# Mutating a minibinder against a Staphylococcus HK97 gp10 family phage protein

The target, an HK97 gp10 family phage protein from Staphylococcus: MANKHFGINNQDTESFIAKMKTADKELVTNMIKKANRVGYQVEADAKALAPRDTGQLEQSIRSTGAKYANGQLSLSVGSPLVYALRRHEEPARKGIYNKYARGVTYTDYYYNGRGELTRAKPNVGSFEPGRKYLTNAKLLNQNRWRTQLANVVTETYGG

The starting minibinder, 91 residues long: NDFFEVSSSVDEKKGKIKFTFKTNPLRQKLNAIKALQDFLKGPNASPEERLRMAEEIIRMLKELIASKVFSQKMKDPFQKMLDIFEEFKKQ

Here is the predicted structure of the unmutated complex.
């Protein structure tokens, strides 16, 4: 029976609290699952956009998996190899390449004598494989990250 | 949006993309749960303390209802609780 002295129905208030606590317990699990799926998509896009020589860079690109602490979800995708930084930042290099030997010069997408292997990779959306693969993978996925995680929170609390 | 802070960046020196999604505004919701629990235990609180708690709960519920984060289905319980505490305040 509600305590009329305070004018508050304890059953309604307790039911509300229990519902909110259940949603809060589910939130972290649901966000981590969705973040990991987005992380796989980012990883796949980064691999597809990465410069190719031996394939070592592509194989080294990994998602860290999502982590949640103190209201913040975070995830990283990248390569632990120092070579990933150098390939991302290195300008086209002058030299003798197969296309150069035929008297044809391409000022974009030359990459340390292996430009042909990188150029043979298909585009991902509007982006060509090459030096800016991390930036382009981020651009492809930043709206997906925002939208899909916002939807998870909304669905967890609102159904 | 008061409930989400979203970022993405490239750390070119470390060779990685970083994504973050903050739900820190949802801590107001957790604080509201705590305030409601404290209110329910309130036989030890003075009437003035209970009125102040009710005013804070009302404020938090209004913020939750105004948010674009929650569906109307979720807002209906928030509104029910708001109506309960608004009526209490009139007493």
């Amino acid at each position: 029976m509600a305590n009329k002295h305070f004018g508050i129905n304890n059953q309604d208030t307790e039911s509300f609290i229990a519902k909110m606590k259940t949603a809060d317990k589910e939130l972290v699990t649901n966000m981590i699952k969705k973040a990991n799926r987005v992380g796989y998509q980012v990883e796949a896009d980064a691999k597809a956009l990465a410069p190719r020589d031996t394939g070592q860079l592509e194989q080294s690109i990994r998602s860290t998996g999502a982590k949640y602490a103190n209201g913040q979800l975070s995830l990283s995708v990248g390569s632990p190899l120092v070579y990933a930084l150098r390939r991302h930042e290195e300008p086209a290099r002058k030299g003798i390449y197969n296309k150069y030997a035929r008297g044809v010069t391409y000022t974009d997408y030359y990459y340390n004598g292996r430009g042909e292997l990188t150029r043979a990779k298909p585009n991902v959306g509007s982006f060509e494989p090459g030096r800016k693969y991390l930036t382009n993978a981020k651009l492809l996925n930043q709206n997906r990250w925002r939208t899909q995680l916002a939807n998870v929170v909304t669905e967890t609390y609102g159904g | 949006n008061d409930f989400f802070e979203v970022s993405s960046s490239v750390d070119e020196k470390k060779g990685k993309i970083k994504f973050t999604f903050k739900t820190n505004p949802l801590r107001q919701k957790l604080n509201a749960i705590k305030a409601l629990q404290d209110f329910l235990k309130g036989p030890n609180a003075s009437p003035e303390e209970r009125l102040r708690m009710a005013e804070e709960i009302i404020r938090m519920l209004k913020e939750l209802i105004a948010s674009k984060v929650f569906s109307q289905k979720m807002k209906d319980p928030f509104q029910k609780m708001l109506d309960i505490f608004e009526e209490f305040k009139k007493q």

In the starting model, the binder's second strand paired with the target's backbone at L73, L75 and V77. Side chains from both binder strands faced the helical target surface running from L134 to V153. The binder's first and third helices met the target's N-terminal region, around I8, F16 and M20, and a binder loop lay against target Y157 and G158.

All structures and outcomes here were computed, and none was checked by experiment. Mutations always refer to the binder. Each candidate was made from the running best, initially the starting design, and compared with it.

## L30F and R50F

The candidate carrying L30F and R50F ranked level with the start and was set aside. In the first helix, position 30 exchanged a glancing contact with target D24 for one with N70. In the second, F50 reached target F6, where arginine had lacked a steady partner, but this aromatic contact brought no net gain.

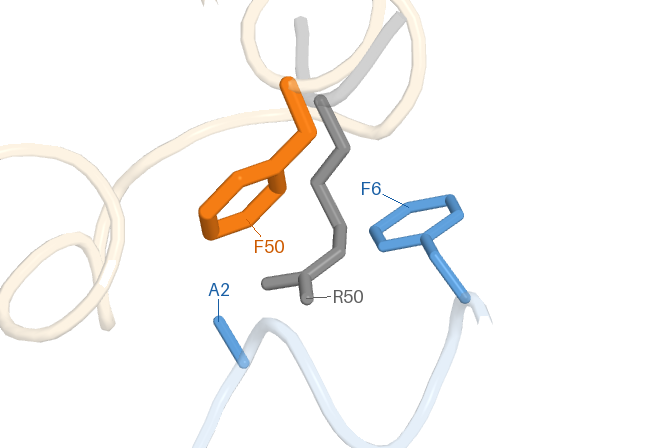
R50F near target A2 and F6, with the old binder overlaid on the new pose, the old side chain gray, the new one orange and target residues blue. Here and below, any dashes link polar atoms that lie close in one sampled model; the text goes by what most predictions agree on, which may be fewer bonds.

## V10Y and K29F

Together, V10Y and K29F left predicted binding unchanged. On the first strand, Y10 kept target L134 but traded T135 and K138 for H88. In the first helix, F29 gave up lysine's salt bridge to target D24, stayed against M20 and D24, and reached Y157. Gains and losses may have cancelled.

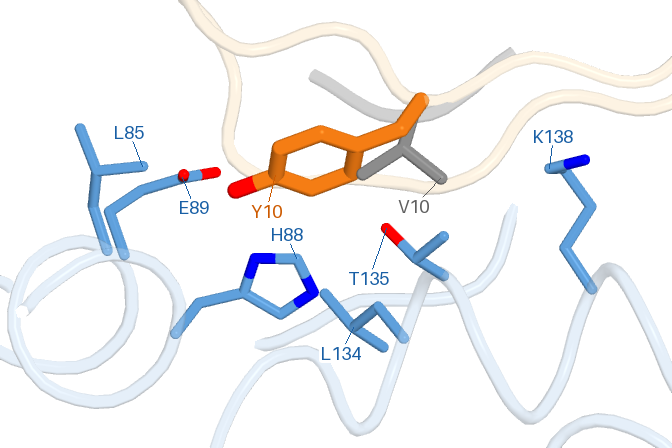
V10Y among target H88, L134, T135 and K138.

## E12D and M74Y

Pairing E12D with M74Y made no real difference to the ranking. The shorter loop residue D12 left the like-charged target E89 and formed a backbone hydrogen bond with R86. In the third helix, methionine had touched target Y157 and G158, whereas tyrosine spread across K19, M20, A23 and Y157 and hydrogen-bonded to the T156 backbone. Broader contact was not enough to displace the start.

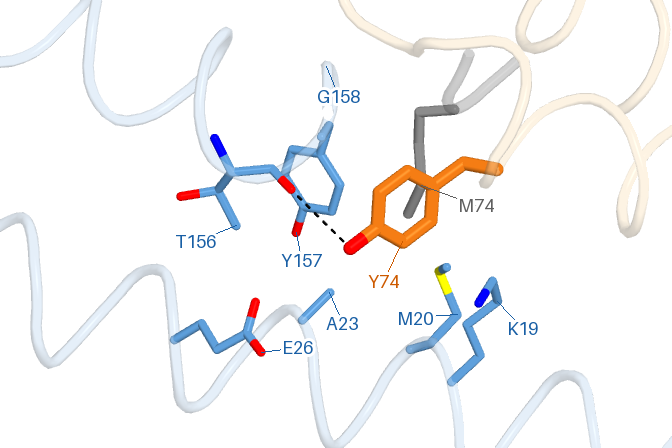
M74Y with target K19, M20, A23, T156 and Y157.

## I17F

I17F was predicted to impair binding severely. This second-strand residue kept its backbone bond to target V77, but its side chain moved from L134 toward V42 and V77. Hydrogen bonds from binder S8 to target Q142 and binder G15 to target S79 disappeared, suggesting that the ring was too bulky for the strands to sit as before.

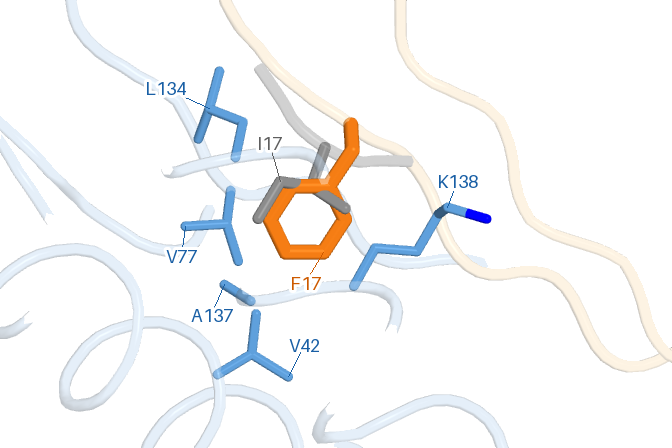
I17F beside target V42, V77, L134 and K138.

## F19D and V69S

With F19D and V69S, the candidate ranked far worse. F19, on the second strand, had nestled among target V42, K138, N141, Q142 and W145, while loop residue V69 only grazed target V153 and T154. The variant could not be placed reliably, so its contacts were unknown. Burying a charge in place of the ring was a plausible cause, though neither mutation was tested alone.

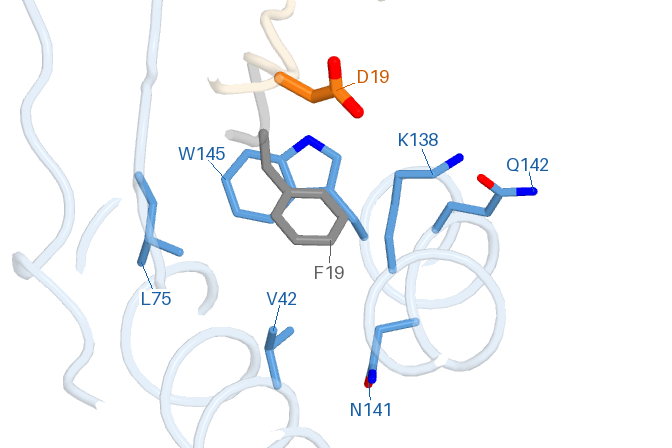
F19D overlaid on the earlier design's pose, near target V42, K138 and W145.

## F19H and M74V

The F19H and M74V candidate was predicted to bind much more weakly. The binder shifted: H19 paired with the backbone of target V77 instead of L75 and hydrogen-bonded to T135. V74 retained target Y157 but not G158. The polar histidine may have suited phenylalanine's pocket poorly, although M74V could have contributed.

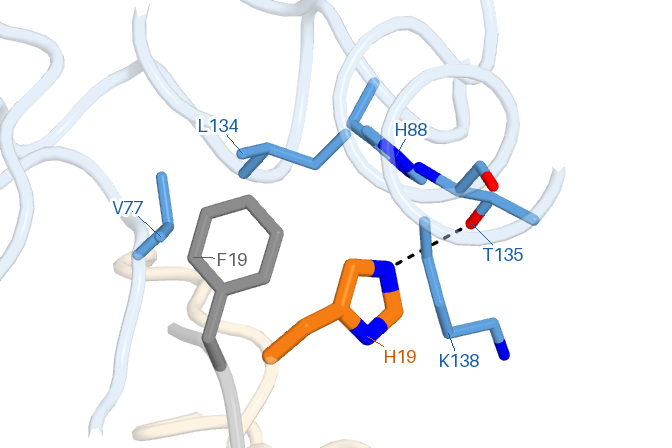
F19H near target V77, L134, T135 and K138, with the old binder overlaid on the new pose.

## F19Q

On its own, F19Q ranked worse. Glutamine only brushed target L75, and the ring's packing was gone. Binder S8 also lost its bond to target Q142, and binder V10 left target L134 and K138. All the replacements at position 19 were consistent with a pocket that preferred a large nonpolar side chain.

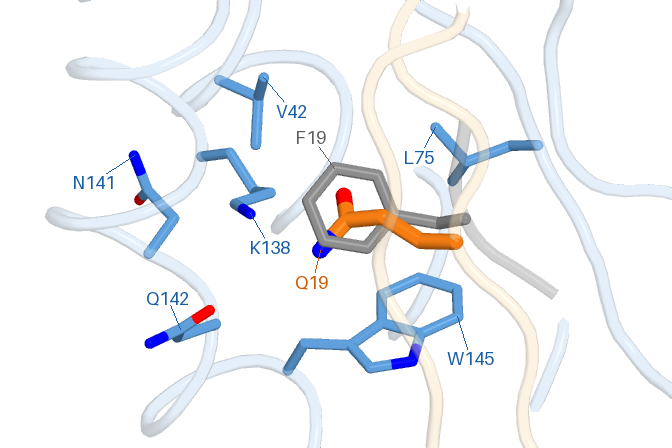
F19Q with target V42, L75, Q142 and W145.

## R27S

R27S was predicted to be harmless, but offered no advantage and was not kept. This first-helix arginine had skimmed target G71, and serine similarly skimmed D24. Some packing changed elsewhere, but in this design the side chain apparently contributed little.

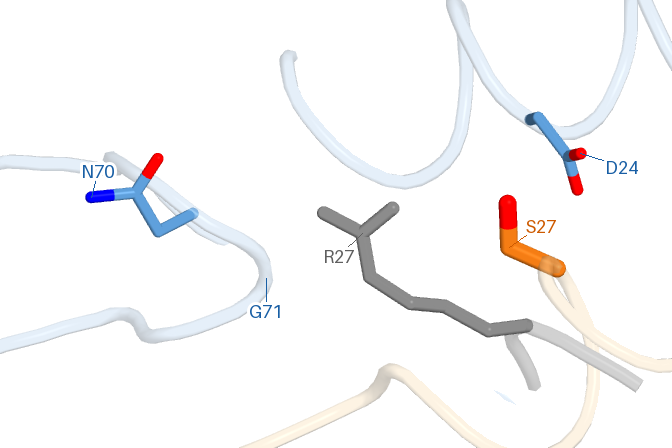
R27S near target D24, N70 and G71.

## T23F and Q37E

Combining T23F with Q37E was predicted to improve binding, and this candidate became the running best. In the loop after the second strand, threonine had touched target M31 and hydrogen-bonded to Y68 and G71. Phenylalanine instead lay against target V153 and Y157, a surface suited to a nonpolar ring. In the first helix, E37 kept its contact with target I17 and added a salt bridge to K21. Either mutation, or both, could have supplied the gain.

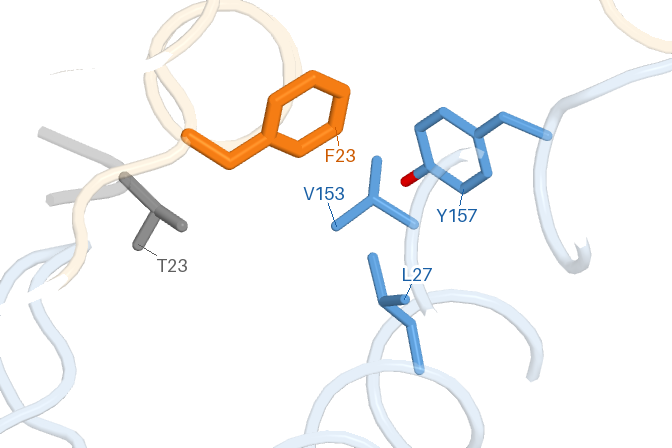
T23F with target L27, V153 and Y157, the old binder overlaid on the new pose.

## R27Q

R27Q ranked far worse than the new running best. Arginine had only faint contact with target N70, as did glutamine with D24 and Y68, so the local contacts did not explain the drop. Nearby packing rearranged, with binder K29 losing target M20. Since serine had been tolerated in the starting design, the effect may have depended on the background.

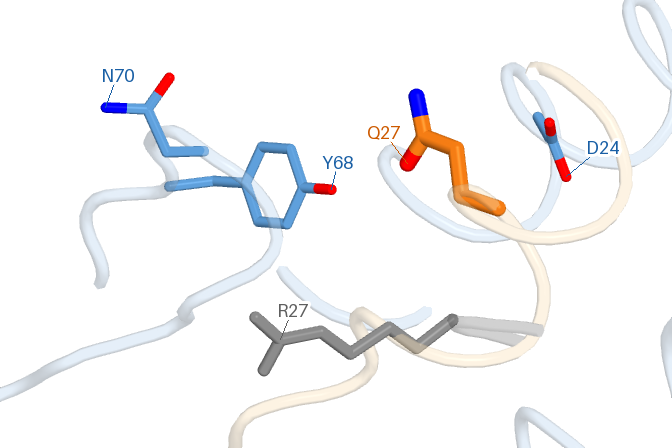
R27Q beside target D24, Y68 and N70.

## K13W and K16M

Introducing K13W and K16M was predicted to be harmful. Loop position 13 went from no stable contact to a light touch on target L85. On the second strand, M16 settled along target S76 through S79, a stretch that lysine had at most grazed. Binder L40 lost target E14, but the contacts gave no clear reason for the decline.

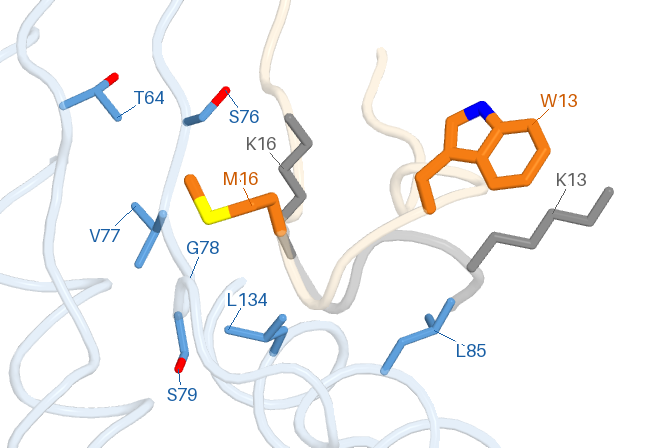
K16M and K13W with target S76, V77, G78, S79 and L85.

## M81Q

M81Q ranked about even with the running best and was not retained. In the third helix, glutamine preserved methionine's packing against target T13 and F16 and added a hydrogen bond to T13. A polar side chain of similar length seemed to serve equally well here.

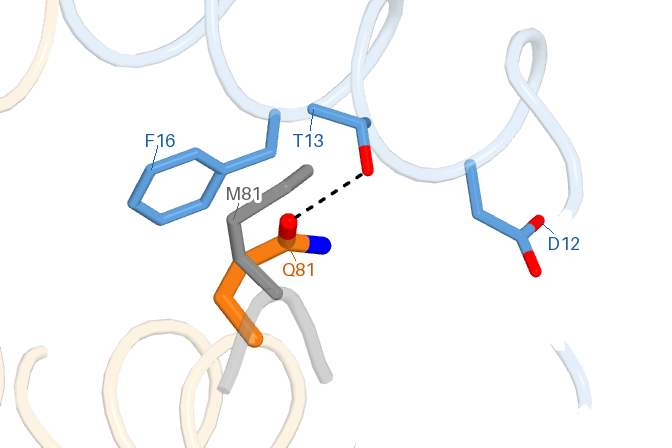
M81Q next to target D12, T13 and F16.

## T20I

Predicted binding held steady with T20I. Both residues touched target Q72 and made a backbone hydrogen bond to W145. That bond did not need threonine's hydroxyl, which probably explained why another beta-branched residue fitted this strand position.

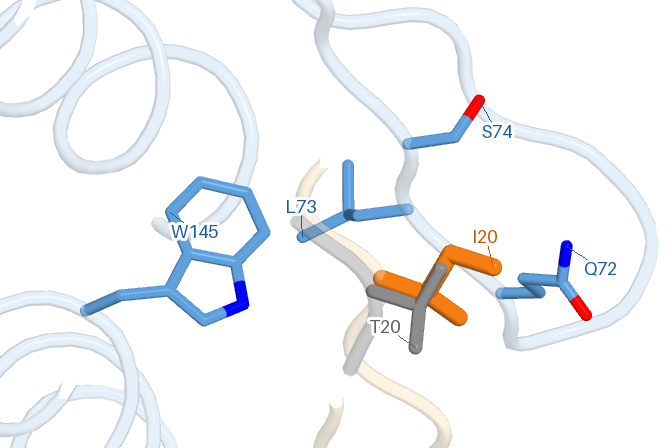
T20I with target Q72, L73, S74 and W145.

## S8D

S8D was predicted to be neutral, leaving the running best in place. On the first strand, serine's hydrogen bond to target Q142 gave way to a salt bridge with K138, which it had already touched. One polar interaction appeared to substitute for the other.

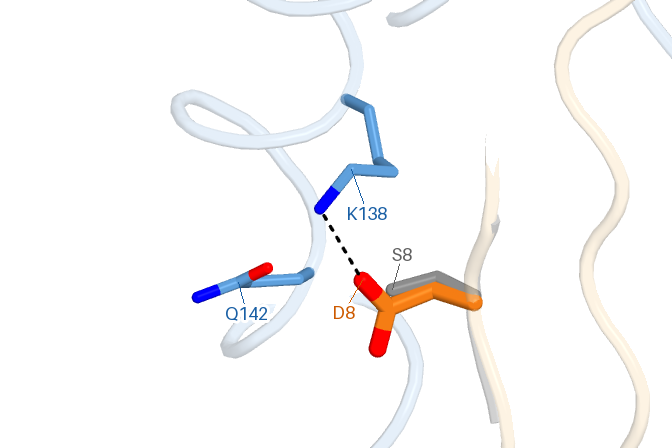
S8D beside target K138 and Q142.

## K29L

The K29L candidate was predicted to bind far more tightly and became the running best. Lysine had rested on target M20 and formed a salt bridge with D24, whereas leucine met F16. Binder L26 moved from target D24 and Y68 onto M20, and binder N24 gained a hydrogen bond to the target G71 backbone.

Leucine may have let the first helix settle better against this nonpolar surface. Hydrophobicity alone was not a sufficient explanation, since K29F had brought no gain, albeit alongside V10Y and in the starting background.

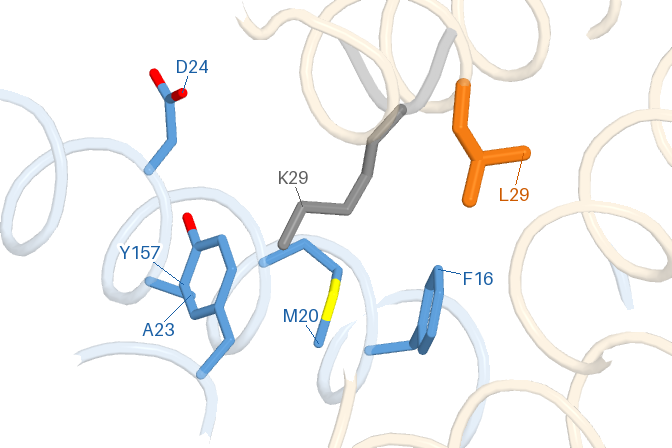
K29L with target F16, M20, D24 and Y157.

## F21M

F21M was predicted to be very harmful. On the second strand, methionine kept the backbone pairing with target L73 and still reached M31, W145 and L149, but lost the ring's packing against L73, A150 and V153. The slimmer, more flexible side chain probably underfilled this broad hydrophobic pocket.

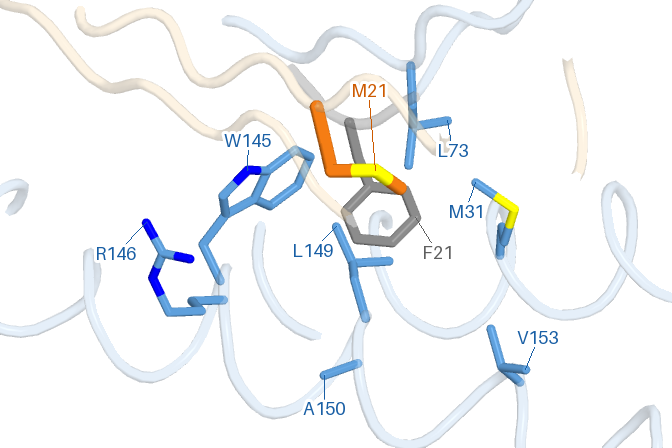
F21M among target M31, L73, W145, L149, A150 and V153.

## S7D and F70L

S7D with F70L ranked far worse. On the first strand, position 7 had only marginal contact with target W145 before and after. Loop residue F70 had leaned on target Y157, while leucine found no lasting partner. Losing that aromatic contact was the more visible explanation, but the new charge at position 7 could not be excluded.

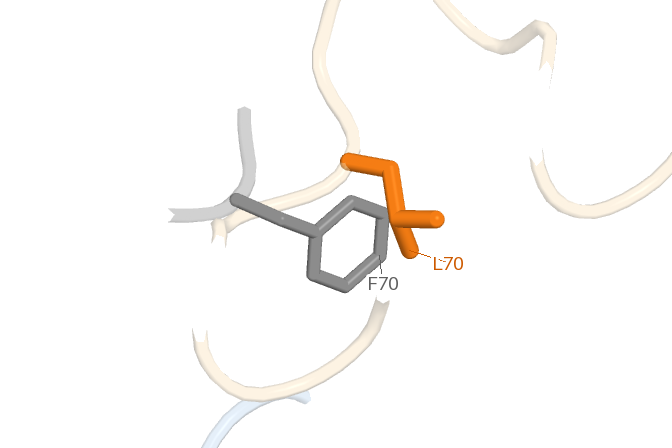
F70L with the old binder overlaid on the new pose and no target residue close enough to draw.

## S71Y

S71Y was predicted to weaken binding. Serine had held its loop against target Y157 and G158, hydrogen-bonding to the Y157 backbone. Tyrosine made no persistent contact, and binder V69 lost its backbone bond to target G159. The close approach to the target's tail seemed to favor a small residue.

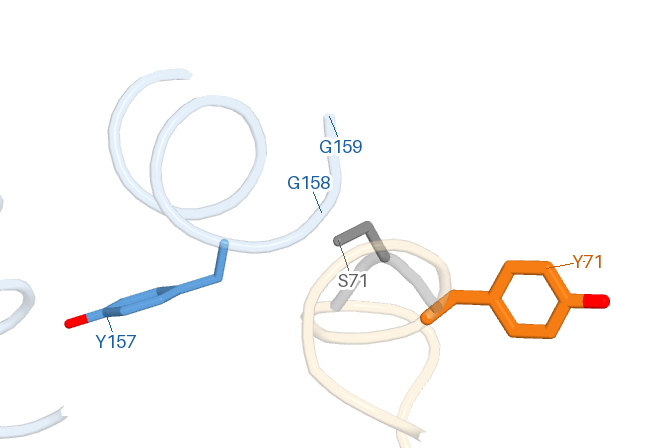
S71Y near target Y157, G158 and G159.

## The final design

The best design overall was the K29L candidate, which also carried T23F and Q37E: NDFFEVSSSVDEKKGKIKFTFKFNPLRQLLNAIKALEDFLKGPNASPEERLRMAEEIIRMLKELIASKVFSQKMKDPFQKMLDIFEEFKKQ

It ranked far better than the start, and its interface was modelled with confidence. In this model, binder R27 formed a salt bridge with target D24. Binder E37 no longer paired with target K21 and instead lay against I8, near the like-charged E14, so its earlier salt bridge was not a fixed feature.

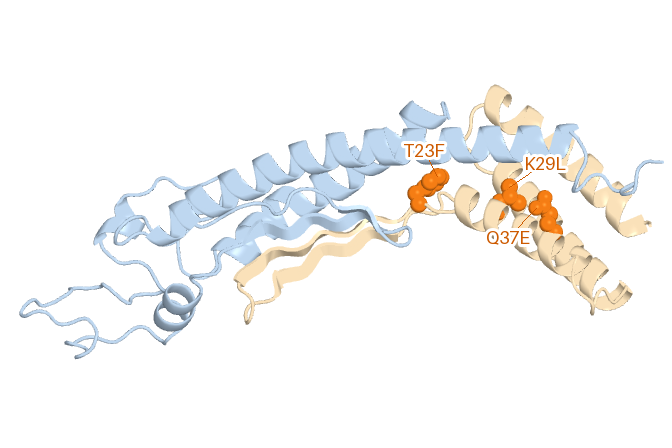
The final complex, with the target pale blue, the binder pale orange and the side chains changed by T23F, K29L and Q37E as orange spheres.

## What this target wants from a binder

The predictions favored a binder strand paired with target L73 through V77, carrying side chains matched to their pockets: isoleucine at 17 and phenylalanine at 19 and 21. Around target Y157, they favored aromatic residues at binder positions 23 and 70, although both were tested only in double mutants, and a small serine at 71. Against the target helix bearing F16 and M20, leucine at binder position 29 gave the clearest gain, even at the cost of a salt bridge.

The changes to avoid were extra bulk at binder positions 17 and 71, polar residues at 19 and a slimmer side chain at 21. Replacing binder R27, or K13 and K16 together, also carried risk. Binder positions 8, 20 and 81 accepted replacements of similar size, but new polar bonds at 8 and 81 did not improve predicted binding. Overall, the predictions favored well-fitted nonpolar side chains around an undisturbed strand pairing.